A phenylalanine near the end of the target's last helix meets three binder side chains in the starting model. The target is a winged helix DNA-binding domain-containing protein from Francisellaceae, and the binder is a helical minibinder of 94 residues.

Target sequence: MLNDILHQPIRTKIITYLYSVDSATFKDIKTLLELTDGHMSTHMKVFIKNGYVIYKKSFKSGKPMTTYTITPKGKELFLDYVAELKRIVNFISANPS

Starting binder sequence: MSEEEAEKQLLKILKNEGGYEEMKELFKKLRATSDPKKREKYRKKIFKVLYDNVLIVFENAKKFGLKDVKDKKSKKGIKELIKDFKDYKKKGEN

This is the structural model for those sequences.
């Protein structure tokens, strides 16, 4: 069964990237995925509220910086989603042989 | 997994993506025929819609920073996932 949280392409892209790199800054994710600040904030709030991502606020050269880190629960979300997609793909592509 | 369950989940995935209406129509056509050749044709089209709107994200994981993955086991796992999706794409094209 697919988790509804990843039924949004921006959220799918964010979690895929964070799974790959473990941690990334707000700026890195926003730039890579070409998001507005609002889109970035909205989708990160969903991940943070559900415990899939944590964040740390810091300063670099006097500017605020937010770093997001995927949690073990967030990694499980991603892997479960991929596993369900593989089941669907197997169904679609299977010859009933 | 039943054909009905697969349709339900795919339509949920595509609700906020491109391809929702096309997927819905393809499942209608699939249900309407018992011809094995037509059913296989529609399944291939269903896979293409899923790939073009969803699965391509995993295929392009290099663009999203695979080279920065610190954990060797995680990097290998992601490459295997990408390979699995590419293999399924090839099956869907045949």
């Amino acid at each position: 069964m697919l988790n509804d949280i990843l039924h949004q392409p921006i959220r799918t892209k964010i979690i895929t990237y964070l799974y790959s790199v473990d941690s990334a800054t707000f700026k890195d994710i926003k730039t890579l995925l070409e998001l507005t600040d609002g889109h970035m904030s909205t989708h990160m709030k969903v991940f943070i509220k559900n415990g899939y991502v944590i964040y740390k606020k810091s300063f670099k050269s006097g500017k605020p910086m937010t770093t997001y880190t995927i949690t073990p629960k967030g990694k499980e979300l991603f892997l479960d989603y991929v596993a369900e997609l593989k089941r669907i793909v197997n169904f679609i592509s299977a010859n009933p042989s | 997994m039943s054909e009905e369950e697969a349709e339900k989940q795919l339509l949920k995935i595509l609700k906020n993506e491109g391809g929702y209406e096309e997927m819905k129509e393809l499942f209608k056509k699939l249900r309407a025929t018992s011809d094995p050749k037509k059913r296989e044709k529609y399944r291939k089209k269903i896979f293409k819609v899923l790939y073009d709107n969803v699965l391509i994200v995993f295929e392009n994981a290099k663009k999203f920073g695979l080279k920065d993955v610190k954990d060797k086991k995680s990097k290998k796992g992601i490459k295997e996932l990408i390979k699995d999706f590419k293999d399924y794409k090839k099956k869907g094209e045949n």

That residue, target Phe91, lies along a hydrophobic stripe with Leu85, Ile88, Val89 and Ile92. Each mutant is compared with its parent, the best design up to that point. Every structure and every change in binding is computed, not measured.

## Mutant 1: Gln9Phe/Phe64Tyr

Binder Gln9, in helix 1, only grazes target Met1, Leu2, Glu84 and Ile88. Binder Phe64, in helix 3, rests on target Tyr17, Leu32 and Leu33. Will Gln9Phe/Phe64Tyr let the modelled binder engage the target more strongly?

Prediction: No, about as strongly, so the parent stays. Phe9 lies against target Leu2, Glu84, Leu85 and Ile88, while Tyr64 keeps only Leu32. A gain may offset a loss, or neither may matter much.

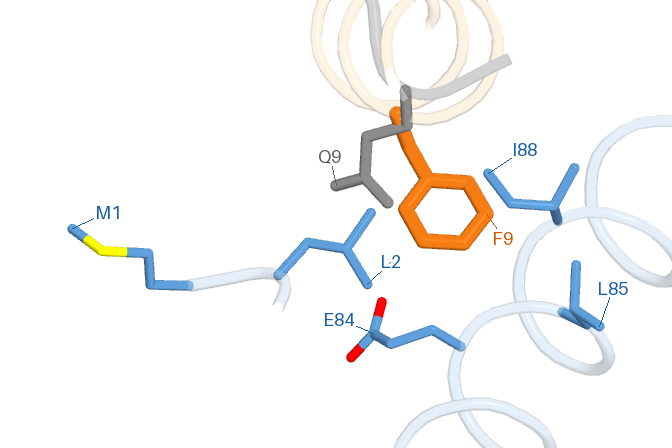
Gln9Phe, with the old side chain gray, the new one orange, and target Met1, Leu2, Glu84, Leu85 and Ile88 blue. These views use one predicted model apiece and draw its polar contacts as dashes; the text goes by what most predictions agree on, which may be fewer bonds.

## Mutant 2: Val54Ala/Val69Leu

Binder Val54, in helix 3, brushes target Tyr81, and binder Val69, in a loop, touches target Ser20. Does Val54Ala/Val69Leu disrupt the predicted association?

Prediction: Yes, association is disrupted, and the parent is kept. The mutant cannot be placed reliably on the target, so contacts cannot explain the result or single out either mutation.

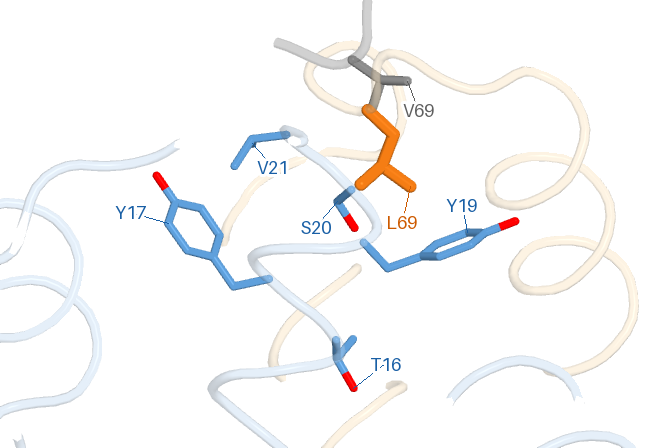
Val69Leu, overlaid on the parent's pose, near target Thr16, Tyr17, Tyr19, Ser20 and Val21.

## Mutant 3: Phe47Ile

Phe47, in the binder's helix 3, leans on target Val89. Would you rate Phe47Ile as positive, negative or null for predicted affinity?

Prediction: Positive, most likely, and this mutant becomes the parent. Ile47 meets target Ile92 and Ser93, while binder Gln9, Phe27 and Val57 pick up target Ile88, Ile92 and Thr12, respectively. A compact, branched side chain probably lets the helices settle together better than a ring does.

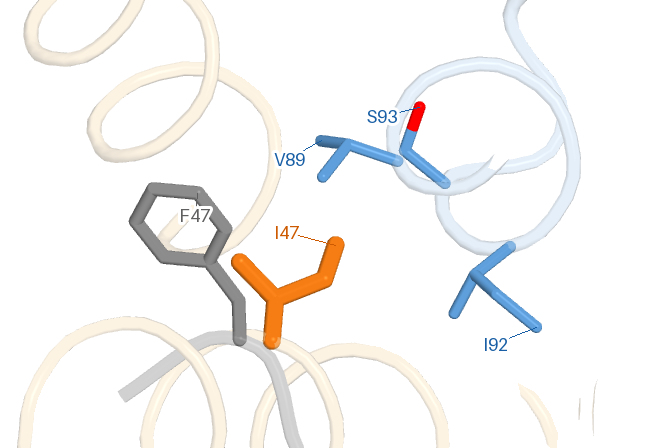
Phe47Ile beside target Val89, Ile92 and Ser93.

## Mutant 4: Gln9Ile

Binder Gln9 now rests on target Ile88. Suppose Gln9Ile were present. Would you expect a poorer binder?

Prediction: No, about as good as before, so the parent remains. Ile9 touches the same target residue, and binder Val57 shifts from target Thr12 to Thr16. Making the Ile88 contact more hydrophobic seems to add little.

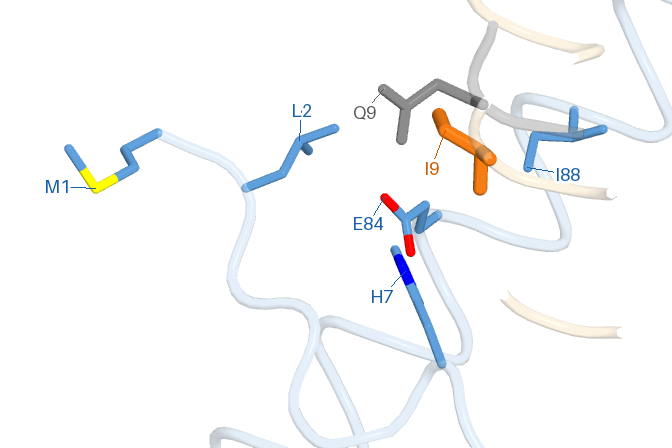
Gln9Ile near target Leu2, His7, Glu84 and Ile88.

## Mutant 5: Gln9Tyr

Gln9Tyr puts a hydroxyl-bearing ring where the binder's glutamine meets target Ile88. Will it let the modelled binder engage more strongly?

Prediction: No, about as strongly, and glutamine stays. Tyr9 hydrogen-bonds to the backbone of target Met1 and touches that residue, Glu84 and Ile88. Chain ends are often mobile, which may limit the value of such a bond.

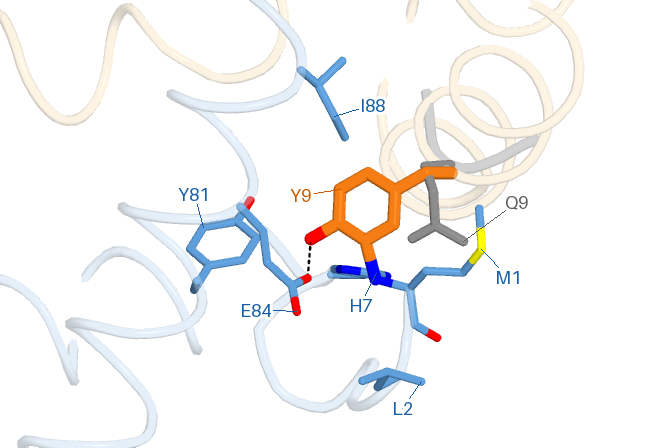
Gln9Tyr near target Met1, Tyr81, Glu84 and Ile88.

## Mutant 6: Tyr88Met

Binder Tyr88, in helix 4, sits against target Val89 and hydrogen-bonds to Asn90. Does Tyr88Met disrupt the computed association?

Prediction: No, association is promoted, and the mutation is carried forward. Met88 gives up the hydrogen bond but lies across target Lys86 and Val89. Elsewhere, binder Arg43 bonds to the backbone of target Asn95, and binder Lys62 reaches target Thr16 and Phe78. Flexible methionine may follow this surface better than a rigid ring.

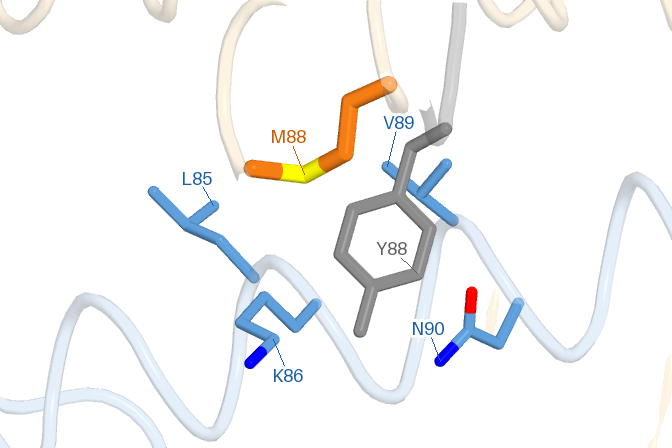
Tyr88Met beside target Leu85, Lys86, Val89 and Asn90.

## Mutant 7: Glu17Asp

Binder Glu17, in helix 1, touches target Pro9. Is Glu17Asp positive, negative or null for predicted affinity?

Prediction: Null, most likely, leaving the parent unchanged. Asp17 still reaches target Pro9, although binder Arg43 loses its backbone bond. Proline offers no charge to pair with, so the two acids probably suit it equally.

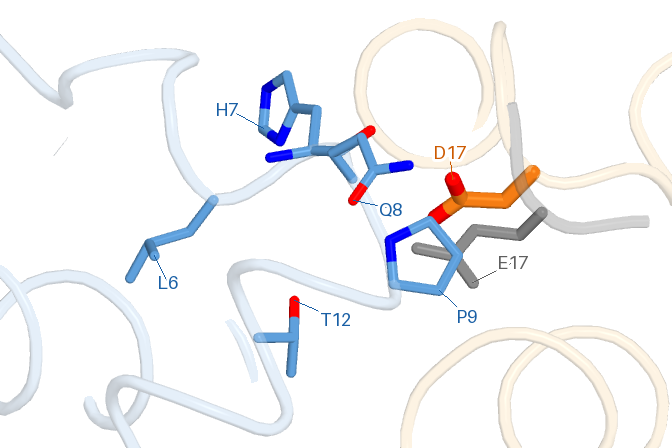
Glu17Asp near target His7, Gln8, Pro9 and Thr12.

## Mutant 8: Arg39Gln/Leu81Asp

Binder Arg39, in helix 3, contacts target Ser97, and binder Leu81, in helix 4, contacts target Tyr19. With Arg39Gln/Leu81Asp present, would you expect a poorer binder?

Prediction: Yes, a poorer one, and the pair is dropped. Gln39 has no lasting target contact. Asp81 touches target Val82 and forms a salt bridge with Lys86, but binder Arg43 loses its backbone bond and binder Lys62 leaves target Thr16 and Phe78. Stripping water from an acid may cost more than the bridge repays, though neither mutation is tested alone.

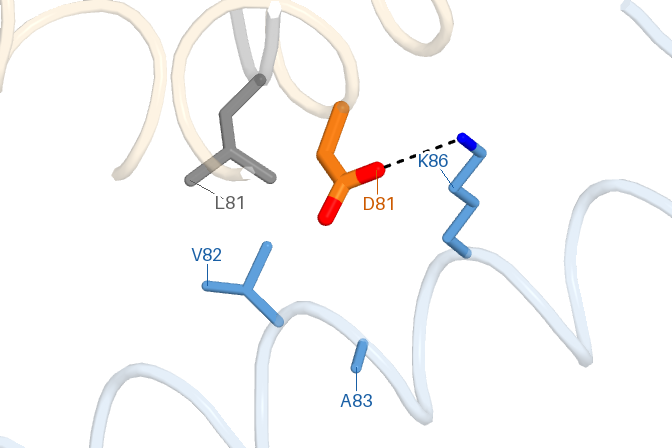
Leu81Asp, with the parent overlaid on the mutant's pose, near target Val82, Ala83 and Lys86.

## Mutant 9: Gln9Leu/Phe58Ile

Binder Gln9 touches target Ile88, while binder Phe58, in helix 3, nestles among target Thr12, Thr16, Phe78, Tyr81, Val82 and Leu85. Will Gln9Leu/Phe58Ile make the modelled binder engage more strongly?

Prediction: No, about as strongly, so the parent stands. Leu9 keeps target Ile88, and Ile58 retains Thr12, Phe78 and Tyr81. New contacts elsewhere, including a bond from binder Asn16 to the backbone of target His7, may make up for the smaller side chain.

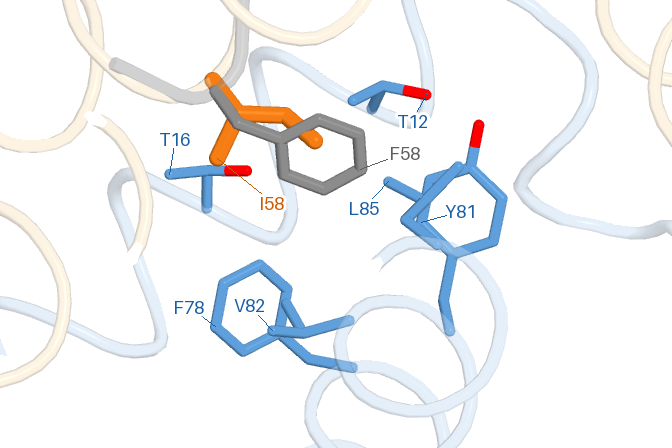
Phe58Ile among target Thr12, Thr16, Phe78, Tyr81, Val82 and Leu85.

## Mutant 10: Ile47Tyr

Binder Ile47 now spans target Val89, Ile92 and Ser93. Does Ile47Tyr disrupt the predicted association?

Prediction: Yes, association is disrupted, and isoleucine stays. Tyr47 holds only target Val89, and binder Phe27 loses target Ile92. This echoes the original phenylalanine, suggesting that an aromatic ring is too bulky here.

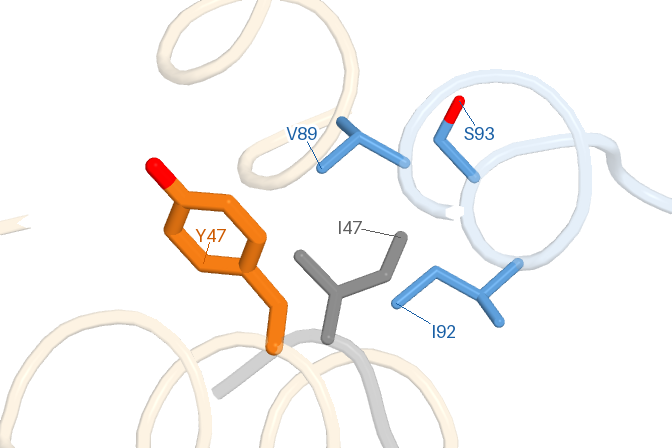
Ile47Tyr beside target Val89, Ile92 and Ser93.

## Mutant 11: Glu17Phe

Glu17Phe replaces the binder's acid next to target Pro9 with an aromatic ring. Would you rate it positive, negative or null for computed affinity?

Prediction: Positive, most likely, making this the new parent. Phe17 covers target His7, Gln8 and Pro9, and binder Asn16 hydrogen-bonds to the His7 backbone. Aromatic faces pair well with proline, which plausibly gives phenylalanine an advantage over either acid.

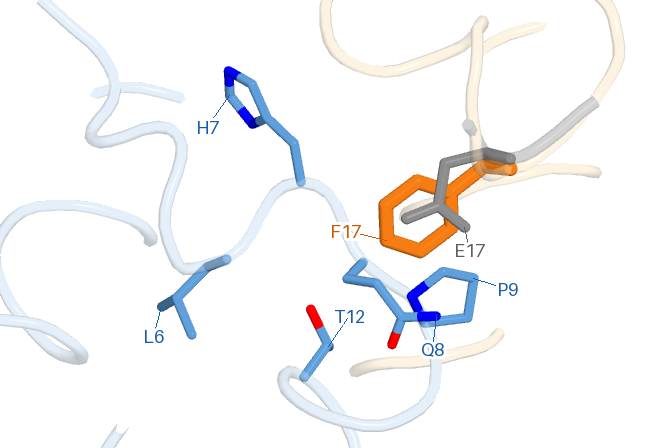
Glu17Phe near target His7, Gln8, Pro9 and Thr12.

## Mutant 12: Lys62Leu/Asp68Arg

In the binder's helix 3, Lys62 touches target Thr16 and Phe78 and hydrogen-bonds to Ser20. Binder Asp68 lies against target Tyr17 and hydrogen-bonds to it. Suppose Lys62Leu/Asp68Arg were present. Would you expect a poorer binder?

Prediction: No, a far better one, and both mutations are carried forward. Both hydrogen bonds disappear: Leu62 rests on target Thr16, and Arg68 stretches along target Tyr17 and Leu32. Binder Leu55 and Phe64 gain target Leu85 and Leu33, respectively. Nonpolar packing may be worth more here than those bonds, but the credit cannot be divided between the mutations.

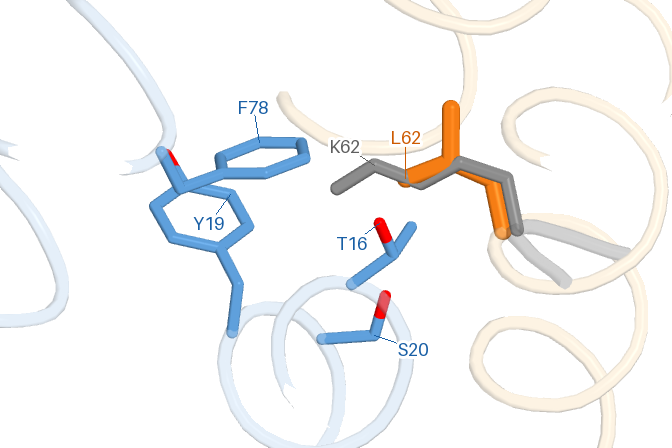
Lys62Leu near target Thr16, Tyr19, Ser20 and Phe78.

## Mutant 13: Phe64Leu

Binder Phe64 contacts target Tyr17, Leu32 and Leu33. Will Phe64Leu let the modelled binder engage more strongly?

Prediction: No, about as strongly, and the parent is retained. Leu64 reaches only target Tyr17, so the ring's contacts with the two leucines appear dispensable.

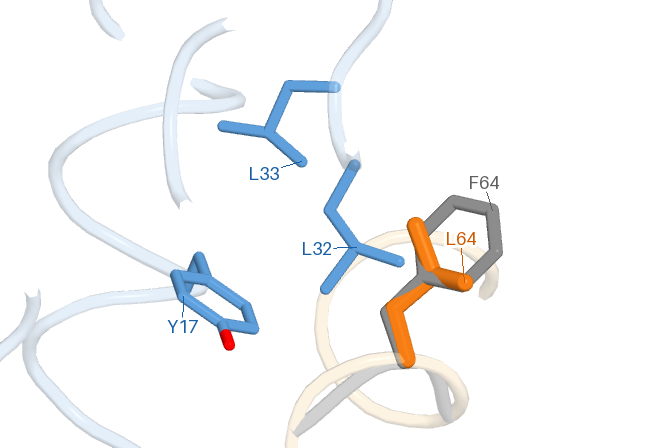
Phe64Leu beside target Tyr17, Leu32 and Leu33.

## Mutant 14: Asn16Asp

Binder Asn16, in helix 1, hydrogen-bonds to the backbone of target His7. Does Asn16Asp disrupt the computed association?

Prediction: No, association is essentially unaffected, and asparagine stays. Asp16 loses the bond and only skims target His7 and Pro9, while binder Phe17 gains target Thr12. The bond probably contributes little, perhaps because water can replace it.

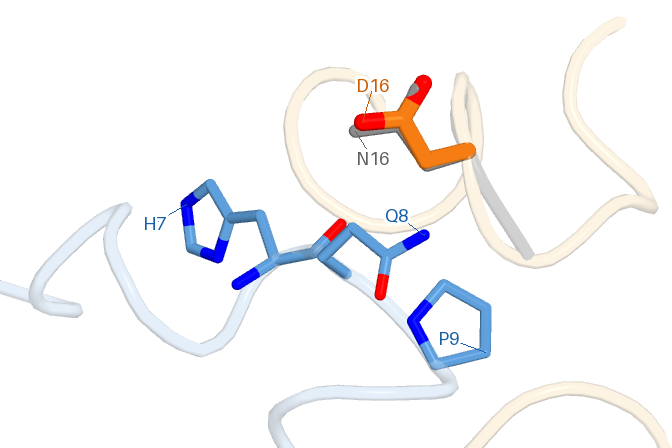
Asn16Asp near target His7, Gln8 and Pro9.

## Mutant 15: Gln9Met/Met88Val

Binder Gln9 now hydrogen-bonds to the backbone of target Leu2, and binder Met88 covers target Lys86 and Val89. Is Gln9Met/Met88Val positive, negative or null for predicted affinity?

Prediction: Null, most likely, so neither is adopted. Met9 trades the bond for contact with target Glu84 and Ile88, and binder Val88 keeps only target Val89. A smaller aliphatic residue may suffice there, unless the two mutations cancel.

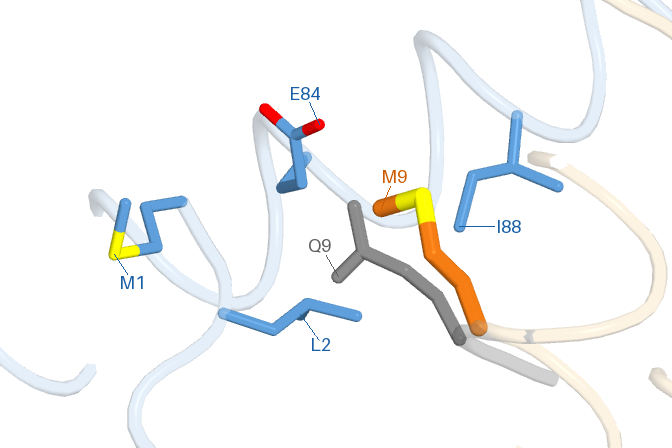
Gln9Met near target Met1, Leu2, Glu84 and Ile88.

## Mutant 16: Gln9Val/Arg39Leu

Binder Gln9 bonds to target Leu2, whereas binder Arg39 now has no consistent partner on the target. With Gln9Val/Arg39Leu present, would you expect a poorer binder?

Prediction: No, about as good as before, and the parent stays. Val9 scarcely reaches target Leu2 and Ile88, and Leu39 finds no stable contact. Neither position seems to bear much of the interface.

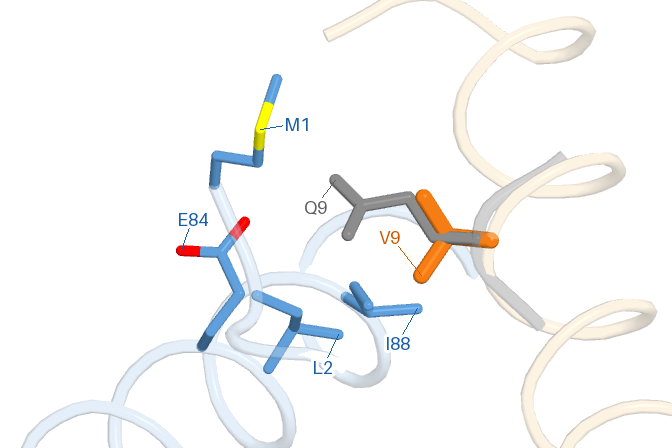
Gln9Val near target Met1, Leu2, Glu84 and Ile88.

## Mutant 17: Met1Tyr/Leu62Tyr

The binder's own Met1, just before helix 1, lies on target Arg87, Ile88 and Phe91, and binder Leu62 touches target Thr16. Will Met1Tyr/Leu62Tyr let the modelled binder engage more strongly?

Prediction: No, about as strongly, so the parent remains. Tyr1 hydrogen-bonds to target Glu84 and keeps Ile88 and Phe91, while Tyr62 still meets target Thr16. Binder Gln9 loses its backbone bond, so the mutant may simply exchange comparable interactions.

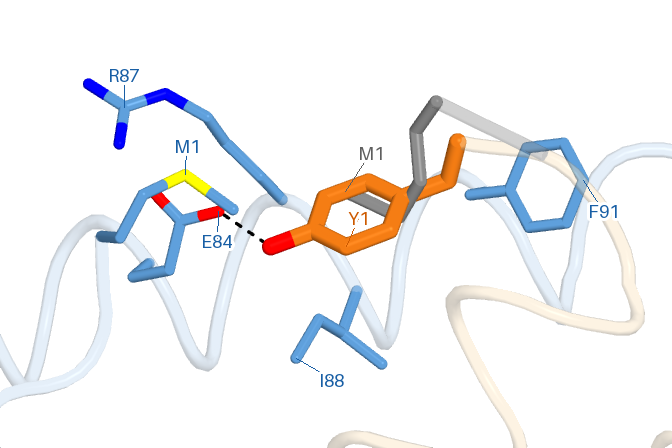
Binder Met1Tyr near target Glu84, Arg87, Ile88 and Phe91.

## Mutant 18: Gln9Arg/Val57Tyr

Binder Gln9 bonds to the backbone of target Leu2, and binder Val57, in helix 3, sits against target Thr12 and Lys13. Does Gln9Arg/Val57Tyr disrupt the predicted association?

Prediction: No, association is much the same, and the parent is kept. Arg9 forms a salt bridge with target Glu84 and touches Ile88, while Tyr57 meets target Pro9 and Lys13. Competition from water may leave the bridge with little net value.

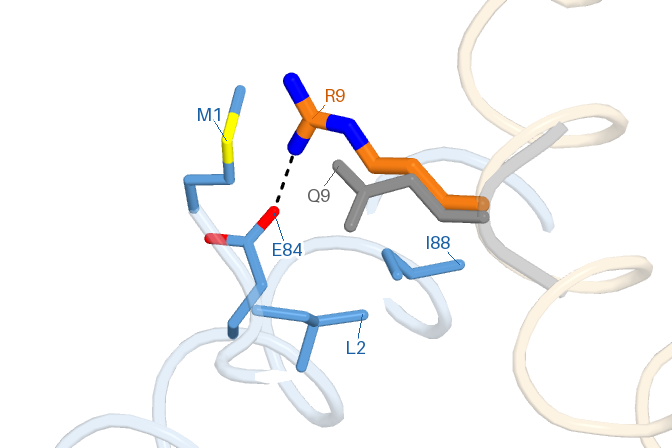
Gln9Arg near target Met1, Leu2, Glu84 and Ile88.

## What this target wants

The best design overall is mutant 12, which carries Glu17Phe/Phe47Ile/Lys62Leu/Asp68Arg/Tyr88Met and is predicted to bind far better than the start.

Final binder sequence: MSEEEAEKQLLKILKNFGGYEEMKELFKKLRATSDPKKREKYRKKIIKVLYDNVLIVFENALKFGLKRVKDKKSKKGIKELIKDFKDMKKKGEN

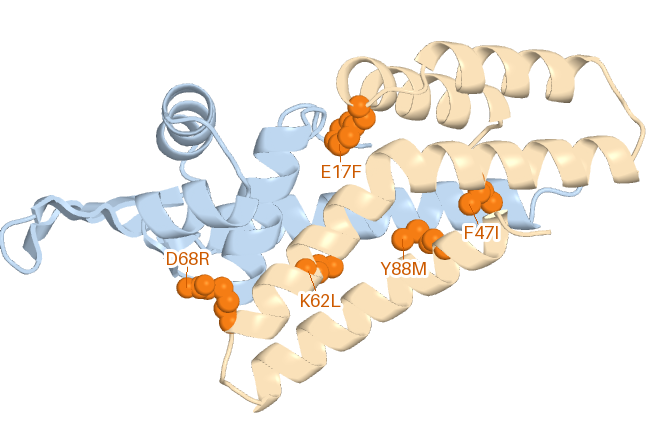
The final complex, with the target pale blue, the binder pale orange, and side chains that differ from the start as orange spheres.

The modelled interface is largely hydrophobic. Binder Met1, Ala6 and Leu10 cover target Ile88 and Phe91, binder Ile46 and Ile47 meet target Ile92, and binder Phe58 sits among target Phe78, Tyr81, Val82 and Leu85.

The predictions favor matching side-chain shape to each patch. On the binder, that means a branched aliphatic residue at 47, an aromatic ring at 17 against target His7 to Pro9, and methionine over tyrosine at 88 against target Lys86 and Val89. They strongly favor binder Leu62 and Arg68, taken as a pair, along target Thr16, Tyr17 and Leu32.

They disfavor an aromatic ring at binder position 47, as well as the pairs Val54Ala/Val69Leu and Arg39Gln/Leu81Asp, so keeping both valines and a nonpolar residue at 81 is the cautious choice. Binder position 9 accepts many side chains without predicted gain, and an added hydrogen bond or salt bridge is not by itself a reason to expect tighter binding.